# Mutating an antibody Fv against an acyl carrier protein

The target is acyl carrier protein from Diaphorina citri: ADEAPPGKPTFNEVTQRVLKVVKAYDKVTADKLTTESHFINDLGLDSLDHVEVIMAMEDEFGFEIPDRDAEKLLHVKDVIRYIADREDVYE

The starting Fv, with heavy and light chains each numbered sequentially: VH: EVQLVQSGAEVKKPGASVKVSCEASGYTFTDYFMNWVRQATGQGPEWMGWMNPENGETGYAQKFQGRVTLTGDTSISTAYMELSSLRSEDTAVYYCARRARTIGKGSKSGLDLWGRGTLVTVSS VL: DIVMTQSPSILSASVGDRVTITCRASQTGISLYAWYQQKPAEAPKLLIYKASILDSGVPSRFSGSGSGTEFTLTISSLQPDDFGIYYCQQLKGRRMNFGQGTKVEIK

In silico complex, binder last:
Amino acid sequence: ADEAPPGKPTFNEVTQRVLKVVKAYDKVTADKLTTESHFINDLGLDSLDHVEVIMAMEDEFGFEIPDRDAEKLLHVKDVIRYIADREDVYE
Amino acid sequence: EVQLVQSGAEVKKPGASVKVSCEASGYTFTDYFMNWVRQATGQGPEWMGWMNPENGETGYAQKFQGRVTLTGDTSISTAYMELSSLRSEDTAVYYCARRARTIGKGSKSGLDLWGRGTLVTVSS
Amino acid sequence: DIVMTQSPSILSASVGDRVTITCRASQTGISLYAWYQQKPAEAPKLLIYKASILDSGVPSRFSGSGSGTEFTLTISSLQPDDFGIYYCQQLKGRRMNFGQGTKVEIK
């Protein structure tokens, strides 16, 4: 039998999972990473790196992010907010 | 040795189903999506779908939606592809191939390990 | 659906030649690209992922580049082992699209 899906995450759990994904990326240094960080301007990612980060989030959270939405996810907090909205999670 | 071992060739009649197995060894089965790709003689590869062995999630190419079922059994590190309502144009070599579940951090975004393929022949 | 178109379909070349294969995606988007080599009666073998990163054990004469909708695979000095069929592949989300292939054969 298939495993039941995980329970609904809290906002803090979404935040920590997003930070974990970004922190694991090769070019990112932990000292520069905050929820306010801009992927390109603050973390030094180029446009291909940004694509990779978005695709890593899709893999982590198990849903596709339409291109139109993905283009707007430029700060770590934008990703957190987007995922929290999709998961119907507050706080 | 890191490898994907597929079941043997199959001959089927139109309207039948086929189930091809793909046993992974030498790596952590649940760390990779399993993809299935088929290739008819003289043609390019055609992607059929993905399966996440961690949780059983799947996604299918629209061409195969409704006819293909991808499954896995983590206790024996084996993925399966079942294709129903076979037609002569389904004659092809069917490959399993893995892709890292996480992109980034040294992970590859390509299909870095392939099975040797399973020939499925559909003839009346 | 995104169509991946390769050019040329057939490339005749001699050992030592520099060869370039082009792959064009019908649309831009959030995607990553890879290249594969296939020899007769074998499964495809990954050469390049993320447009430009060589897979382990792939000779340095292979290189990839490109962005947007156009990507290239270059072999700087063609060797006898390099004859075969080359495919580009797009990864979009978890979905994949392959090009139709480029056969590299002896001139």
């Amino acid at each position: 039998a298939d495993e039941a899906p995980p329970g609904k995450p809290t906002f803090n759990e979404v935040t920590q999972r997003v930070l974990k994904v970004v922190k694991a990326y090769d070019k990112v240094t932990a000292d520069k990473l905050t929820t306010e960080s801009h992927f390109i301007n603050d973390l030094g990612l180029d446009s291909l790196d940004h694509v990779e980060v978005i695709m890593a989030m899709e893999d982590e959270f198990g849903f596709e992010i339409p291109d139109r939405d993905a283009e707007k996810l430029l700060h770590v907090k934008d990703v957190i907010r987007y995922i929290a909205d999709r998961e119907d999670v507050y706080e | 040795e890191v490898q994907l071992v597929q079941s043997g060739a199959e001959v089927k009649k139109p309207g039948a189903s086929v189930k091809v197995s793909c046993e992974a060894s030498g790596y952590t089965f649940t760390d990779y999506f399993m993809n299935w790709v088929r290739q008819a003689t003289g043609q390019g590869p055609e992607w059929m779908g993905w399966m996440n062995p961690e949780n059983g999630e799947t996604g299918y190419a629209q061409k195969f939606q409704g006819r293909v079922t991808l499954t896995g059994d983590t206790s024996i590190s084996t993925a399966y592809m079942e294709l129903s309502s076979l037609r002569s144009e389904d004659t092809a070599v069917y490959y399993c191939a893995r892709r890292a579940r996480t992109i980034g951090k040294g992970s590859k975004s390509g299909l870095d390990l392939w099975g040797r393929g399973t020939l499925v022949t559909v003839s009346s | 659906d995104i169509v991946m178109t390769q050019s040329p379909s057939i490339l005749s070349a001699s050992v030592g030649d520099r060869v370039t294969i082009t792959c064009r995606a019908s649309q831009t988007g959030i995607s990553l690209y890879a290249w594969y080599q296939q020899k007769p009666a074998e499964a495809p073998k990954l050469l390049i992922y993320k447009a430009s990163i060589l897979d382990s054990g792939v000779p340095s004469r292979f290189s990839g580049s490109g962005s947007g909708t156009e990507f290239t695979l270059t072999i700087s000095s063609l060797q006898p082992d390099d004859f075969g069929i080359y495919y580009c592949q797009q990864l979009k989300g978890r979905r994949m699209n392959f090009g139709q292939g480029t056969k590299v054969e002896i001139k």

All structures and outcomes here are computed rather than measured, and reflect how a prediction model rates each variant's interface.

## Heavy CDR3 and light CDR1

The first mutant, heavy G104L/light T28N, ranks about the same as the start. The leucine rests against target Y25 and A56, where glycine only grazes Y25. Light position 28 stays at the fringe of target D67, while light I30 loses its packing with D67. Neither mutation is kept.

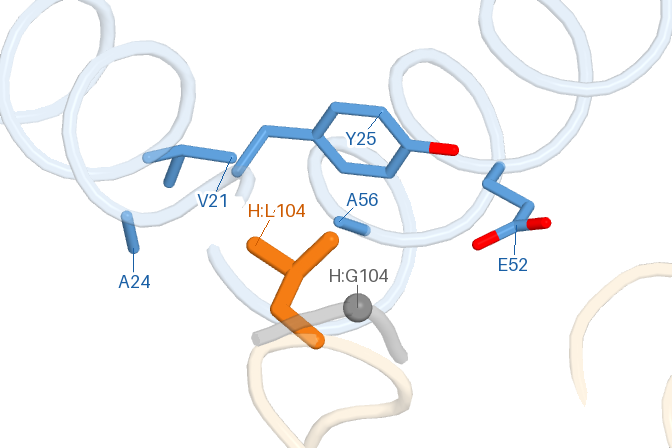
Heavy G104L near target Y25 and A56, with the old side chain gray, the new one orange and target residues blue. These views use one predicted model apiece and draw its polar contacts as dashes; the text goes by what most predictions agree on, which may be fewer bonds.

Light L32V is predicted to be harmful and is dropped. The leucine lies against target V51, E52 and M55. The mutant cannot be placed reliably on the target, but the shorter valine plausibly fails to reach this surface.

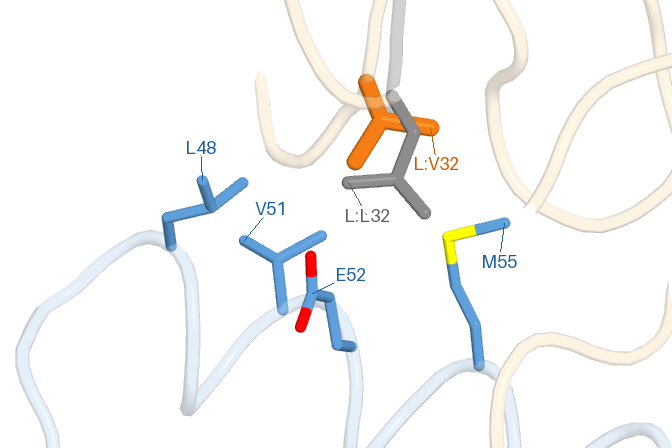
Light L32V with target L48, V51, E52 and M55.

Light I30F ranks better and becomes the best design so far. Like isoleucine, phenylalanine contacts target V51, I54 and A70 and makes a backbone hydrogen bond to D67. It trades packing with M55 and D67 for H50 and E71, suggesting that a larger hydrophobic group suits this patch between helices. Elsewhere, heavy I103 exchanges target M55 for Y25, and light K50 gains a hydrogen bond to Y25 while nearing the like-charged target K27.

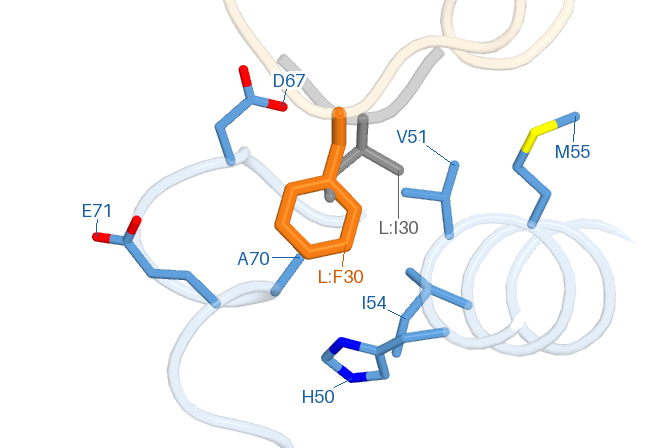
Light I30F among target H50, V51, I54, D67, A70 and E71.

## Along the target helix from L48 to D59

Heavy I103W/light L91F is expected to be a weaker binder than the I30F design. Tryptophan keeps target A56 but leaves Y25 and E52 for V21 and A24. Light F91 only skims target M55, which leucine sits against, and light K50 loses its bond to Y25. Heavy T102 gains contacts with target M55, A56 and D59, apparently too little to compensate. Either bulky substitution could be responsible, and both are discarded.

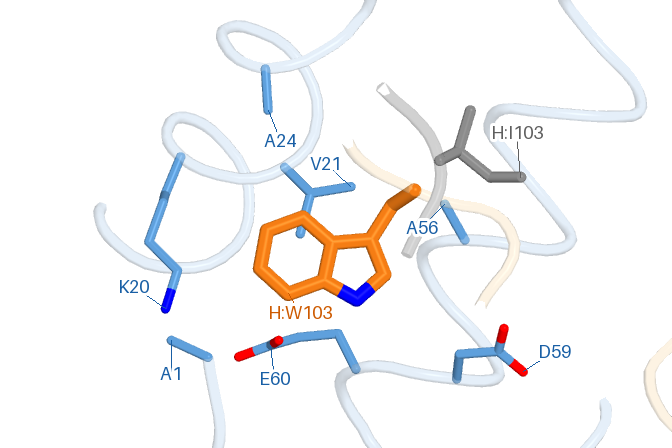
Heavy I103W near target V21, A24 and A56.

With light L32D, the predicted effect is strongly negative. In the best design so far, this leucine touches target L48, V51, E52 and M55. The mutant yields no dependable structure, but burying a carboxylate among hydrophobic residues, beside the acidic E52, is likely costly.

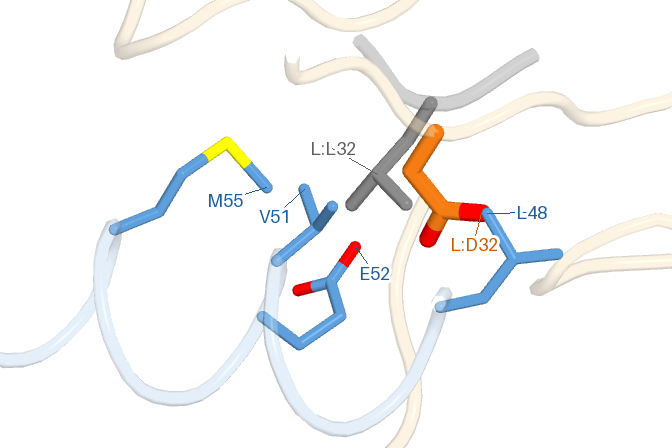
Light L32D with target L48, V51, E52 and M55.

Light F30M/L91P ranks far worse, and its placement is uncertain. It removes both the ring lying over target V51 and I54 and the leucine covering M55. Proline may also distort light CDR3, though this mutant alone cannot separate the two mutations.

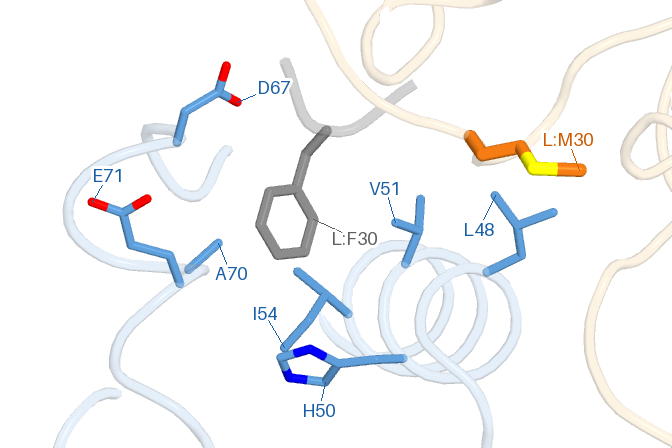
Light F30M, with the variant laid onto the earlier design's pose, near target V51, I54 and A70.

Heavy R101Y brings a predicted loss. Arginine only brushes target D59, whereas tyrosine settles against A56 and D59, so packing does not explain the result. Losing a positive charge near an acidic surface is one possible cause. The arginine stays.

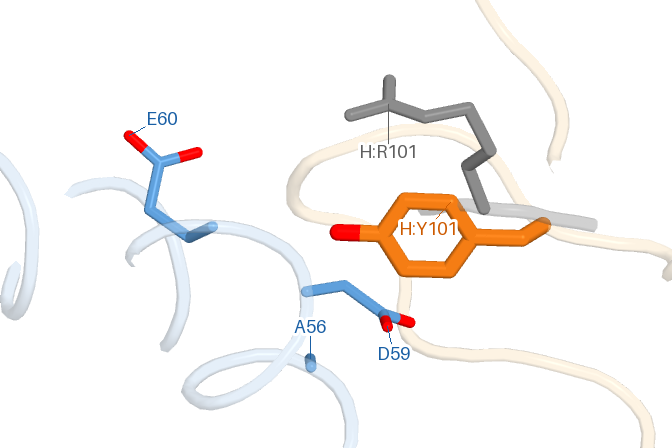
Heavy R101Y beside target A56, D59 and E60.

## The light chain loops and their neighbors

Light F30N ranks worse. Asparagine preserves the backbone hydrogen bond to target D67, but of the ring's packing partners it retains only V51. Light K50 also loses its contacts with target Y25 and L48. A small polar side chain probably leaves too much hydrophobic surface uncovered.

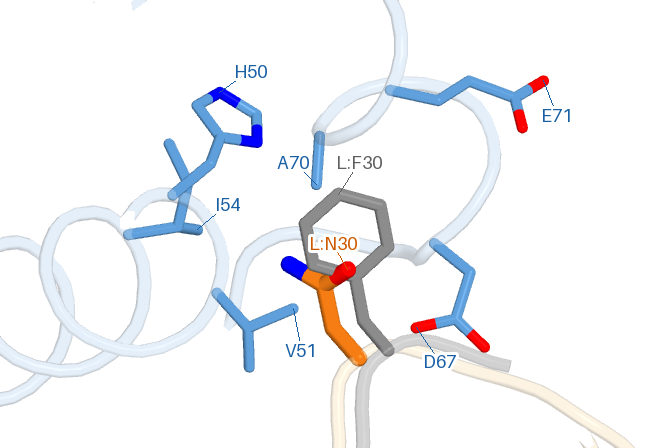
Light F30N with target V51, I54, D67 and A70.

Heavy K105R/light K50F is expected to be a much weaker binder. Heavy K105 makes only glancing contact with target D26, while light K50 forms salt bridges with target D49 and E52 and a hydrogen bond to Y25. Phenylalanine can do neither, making it the likelier cause, but the mutations are not separated and the new contacts cannot be trusted.

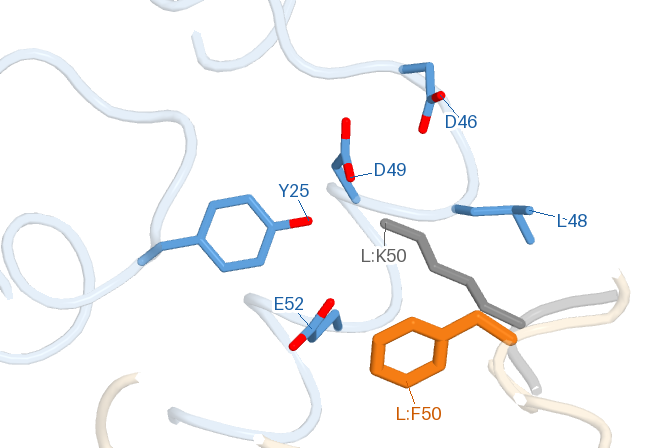
Light K50F near target Y25, L48, D49 and E52.

On its own, light F30M is predicted to be harmless, ranking about level with the best design so far. Methionine lies against target V51, D67 and A70 and keeps the backbone hydrogen bond. A long, flexible hydrophobic chain apparently substitutes for the ring even without its H50, I54 and E71 contacts. This points to L91P as the main liability in light F30M/L91P. F30 is retained.

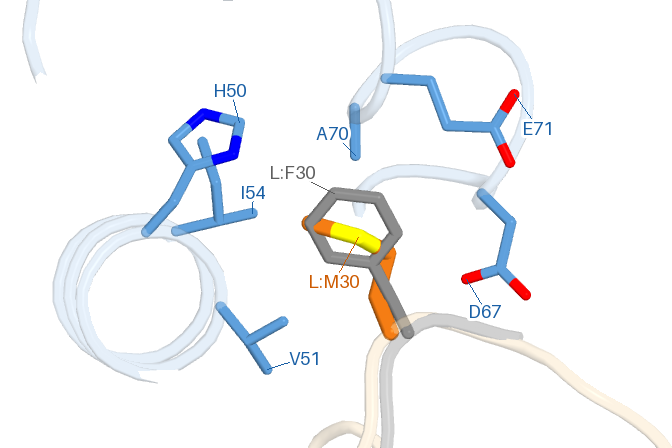
Light F30M with target V51, D67 and A70.

Light F30P brings a large predicted loss, and its complex cannot be modelled with confidence. Proline lacks phenylalanine's reach, constrains the loop and has no amide hydrogen, so it may sacrifice both the packing and the backbone bond to target D67.

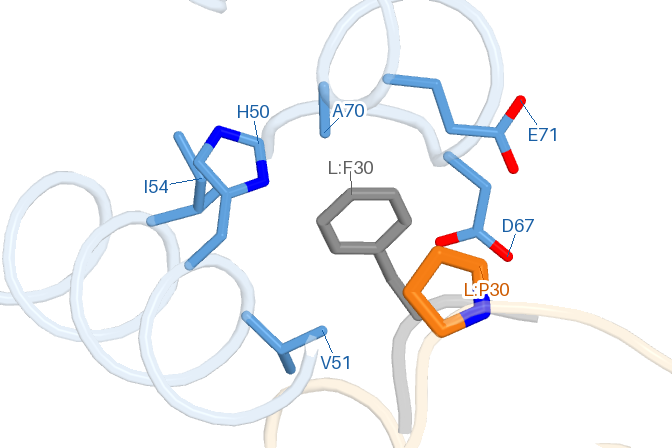
Light F30P near target V51, I54, D67 and A70.

Light K50S/R94Q is predicted to be harmful. It removes the lysine paired with target D49 and E52, along with an arginine that pairs with D59 and bonds to the backbone of E58. The new arrangement is unclear. Weaker charge complementarity is a reasonable explanation, though each mutation's share is unknown.

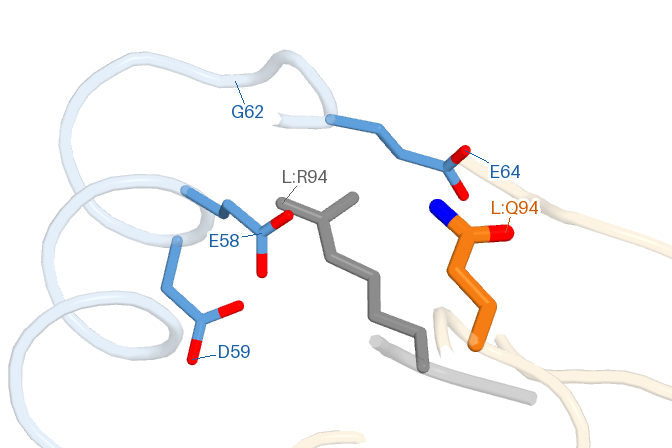
Light R94Q, with the variant laid onto the earlier design's pose, near target E58, D59, G62 and E64.

Light T28L leaves the ranking essentially unchanged. Threonine hardly reaches target D67, and leucine finds no consistent partner, although light F30 gains packing with D67. Position 28 seems too peripheral to matter much. The best design so far still carries only light I30F.

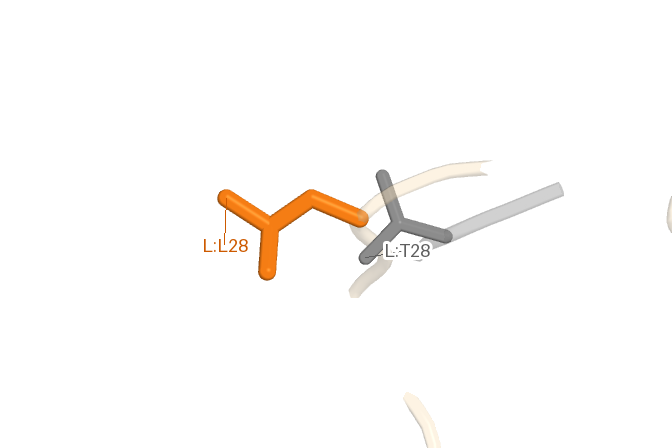
Light T28L, with no target residue close enough to be drawn.

## Around target E58 to E64

For heavy E57Q/S109T, the predicted effect is positive, and both mutations are carried forward. Glutamine hydrogen bonds to the backbone of target G62, which glutamate merely grazes, while position 109 loses its faint contact with target E52. Heavy T102 now meets target M55 and A56 and makes a backbone hydrogen bond to D59. Meanwhile, heavy I103 releases target Y25 and A56, and light K50 loses its bond to Y25. Replacing a negative charge with a hydrogen bond donor plausibly suits this acidic target, but the shifted heavy CDR3 contacts may matter too, so neither mutation can take sole credit.

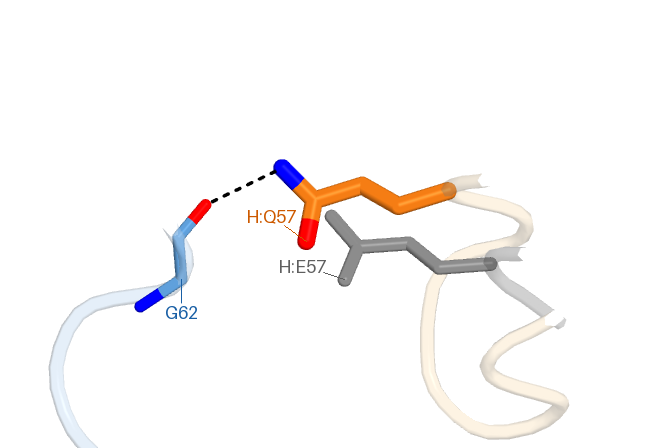
Heavy E57Q beside target G62.

Light G93S gives a predicted gain, and it is kept. Glycine scarcely meets target M55 and E58, whereas serine hydrogen bonds to E58 and rests against E64. The backbone bond from light F30 to target D67 is also picked up in this comparison. The small hydroxyl side chain probably supplies a partner for the carboxylate without crowding the loop.

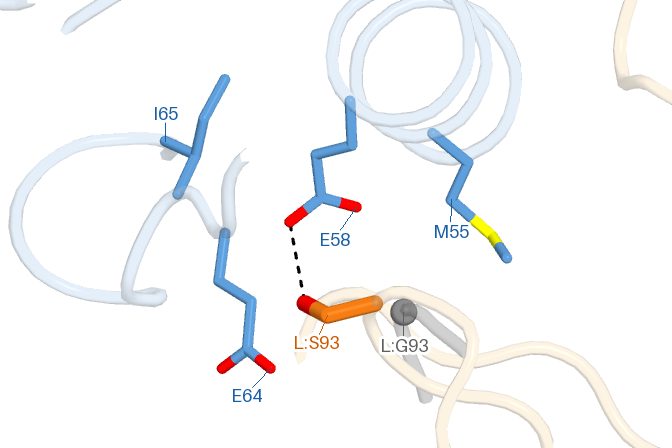
Light G93S among target M55, E58, E64 and I65.

## The interface as a whole

The best design overall combines heavy E57Q/S109T with light I30F/G93S and ranks far better than the start, with a confidently predicted interface: VH: EVQLVQSGAEVKKPGASVKVSCEASGYTFTDYFMNWVRQATGQGPEWMGWMNPENGQTGYAQKFQGRVTLTGDTSISTAYMELSSLRSEDTAVYYCARRARTIGKGSKTGLDLWGRGTLVTVSS VL: DIVMTQSPSILSASVGDRVTITCRASQTGFSLYAWYQQKPAEAPKLLIYKASILDSGVPSRFSGSGSGTEFTLTISSLQPDDFGIYYCQQLKSRRMNFGQGTKVEIK

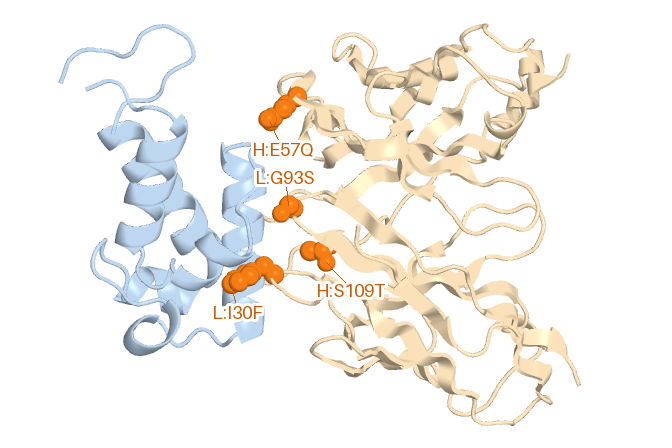
The final complex, with the target pale blue, the binder pale orange and side chains that differ from the start as orange spheres.

The predictions favor a hydrophobic center supplied largely by the light chain. Light position 30 does best with a large nonpolar side chain, phenylalanine or methionine, over target V51 and A70, and a backbone able to bond to D67. Leucines at light positions 32 and 91 cover target M55, and no mutant replacing either ranks as well.

Around this center, the favored design meets the target's acids with positive charges. Light K50 pairs with target E52, light K92 with D67, light R95 with E64, heavy K105 with D49, and both light R94 and heavy R99 with D59. Heavy F33 and T102 also contact D59, while the neutral polar light S93 and heavy Q57 bond to target E58 and the G62 backbone, respectively. Of these surrounding positions, only light 93 is tested alone.

The predictions argue against shortening light L32 or making it acidic, a small polar residue at light 30, and proline at light 30 or, probably, 91. They also disfavor enlarging heavy 103 and light 91 together, and removing positive charges that face the acidic surface.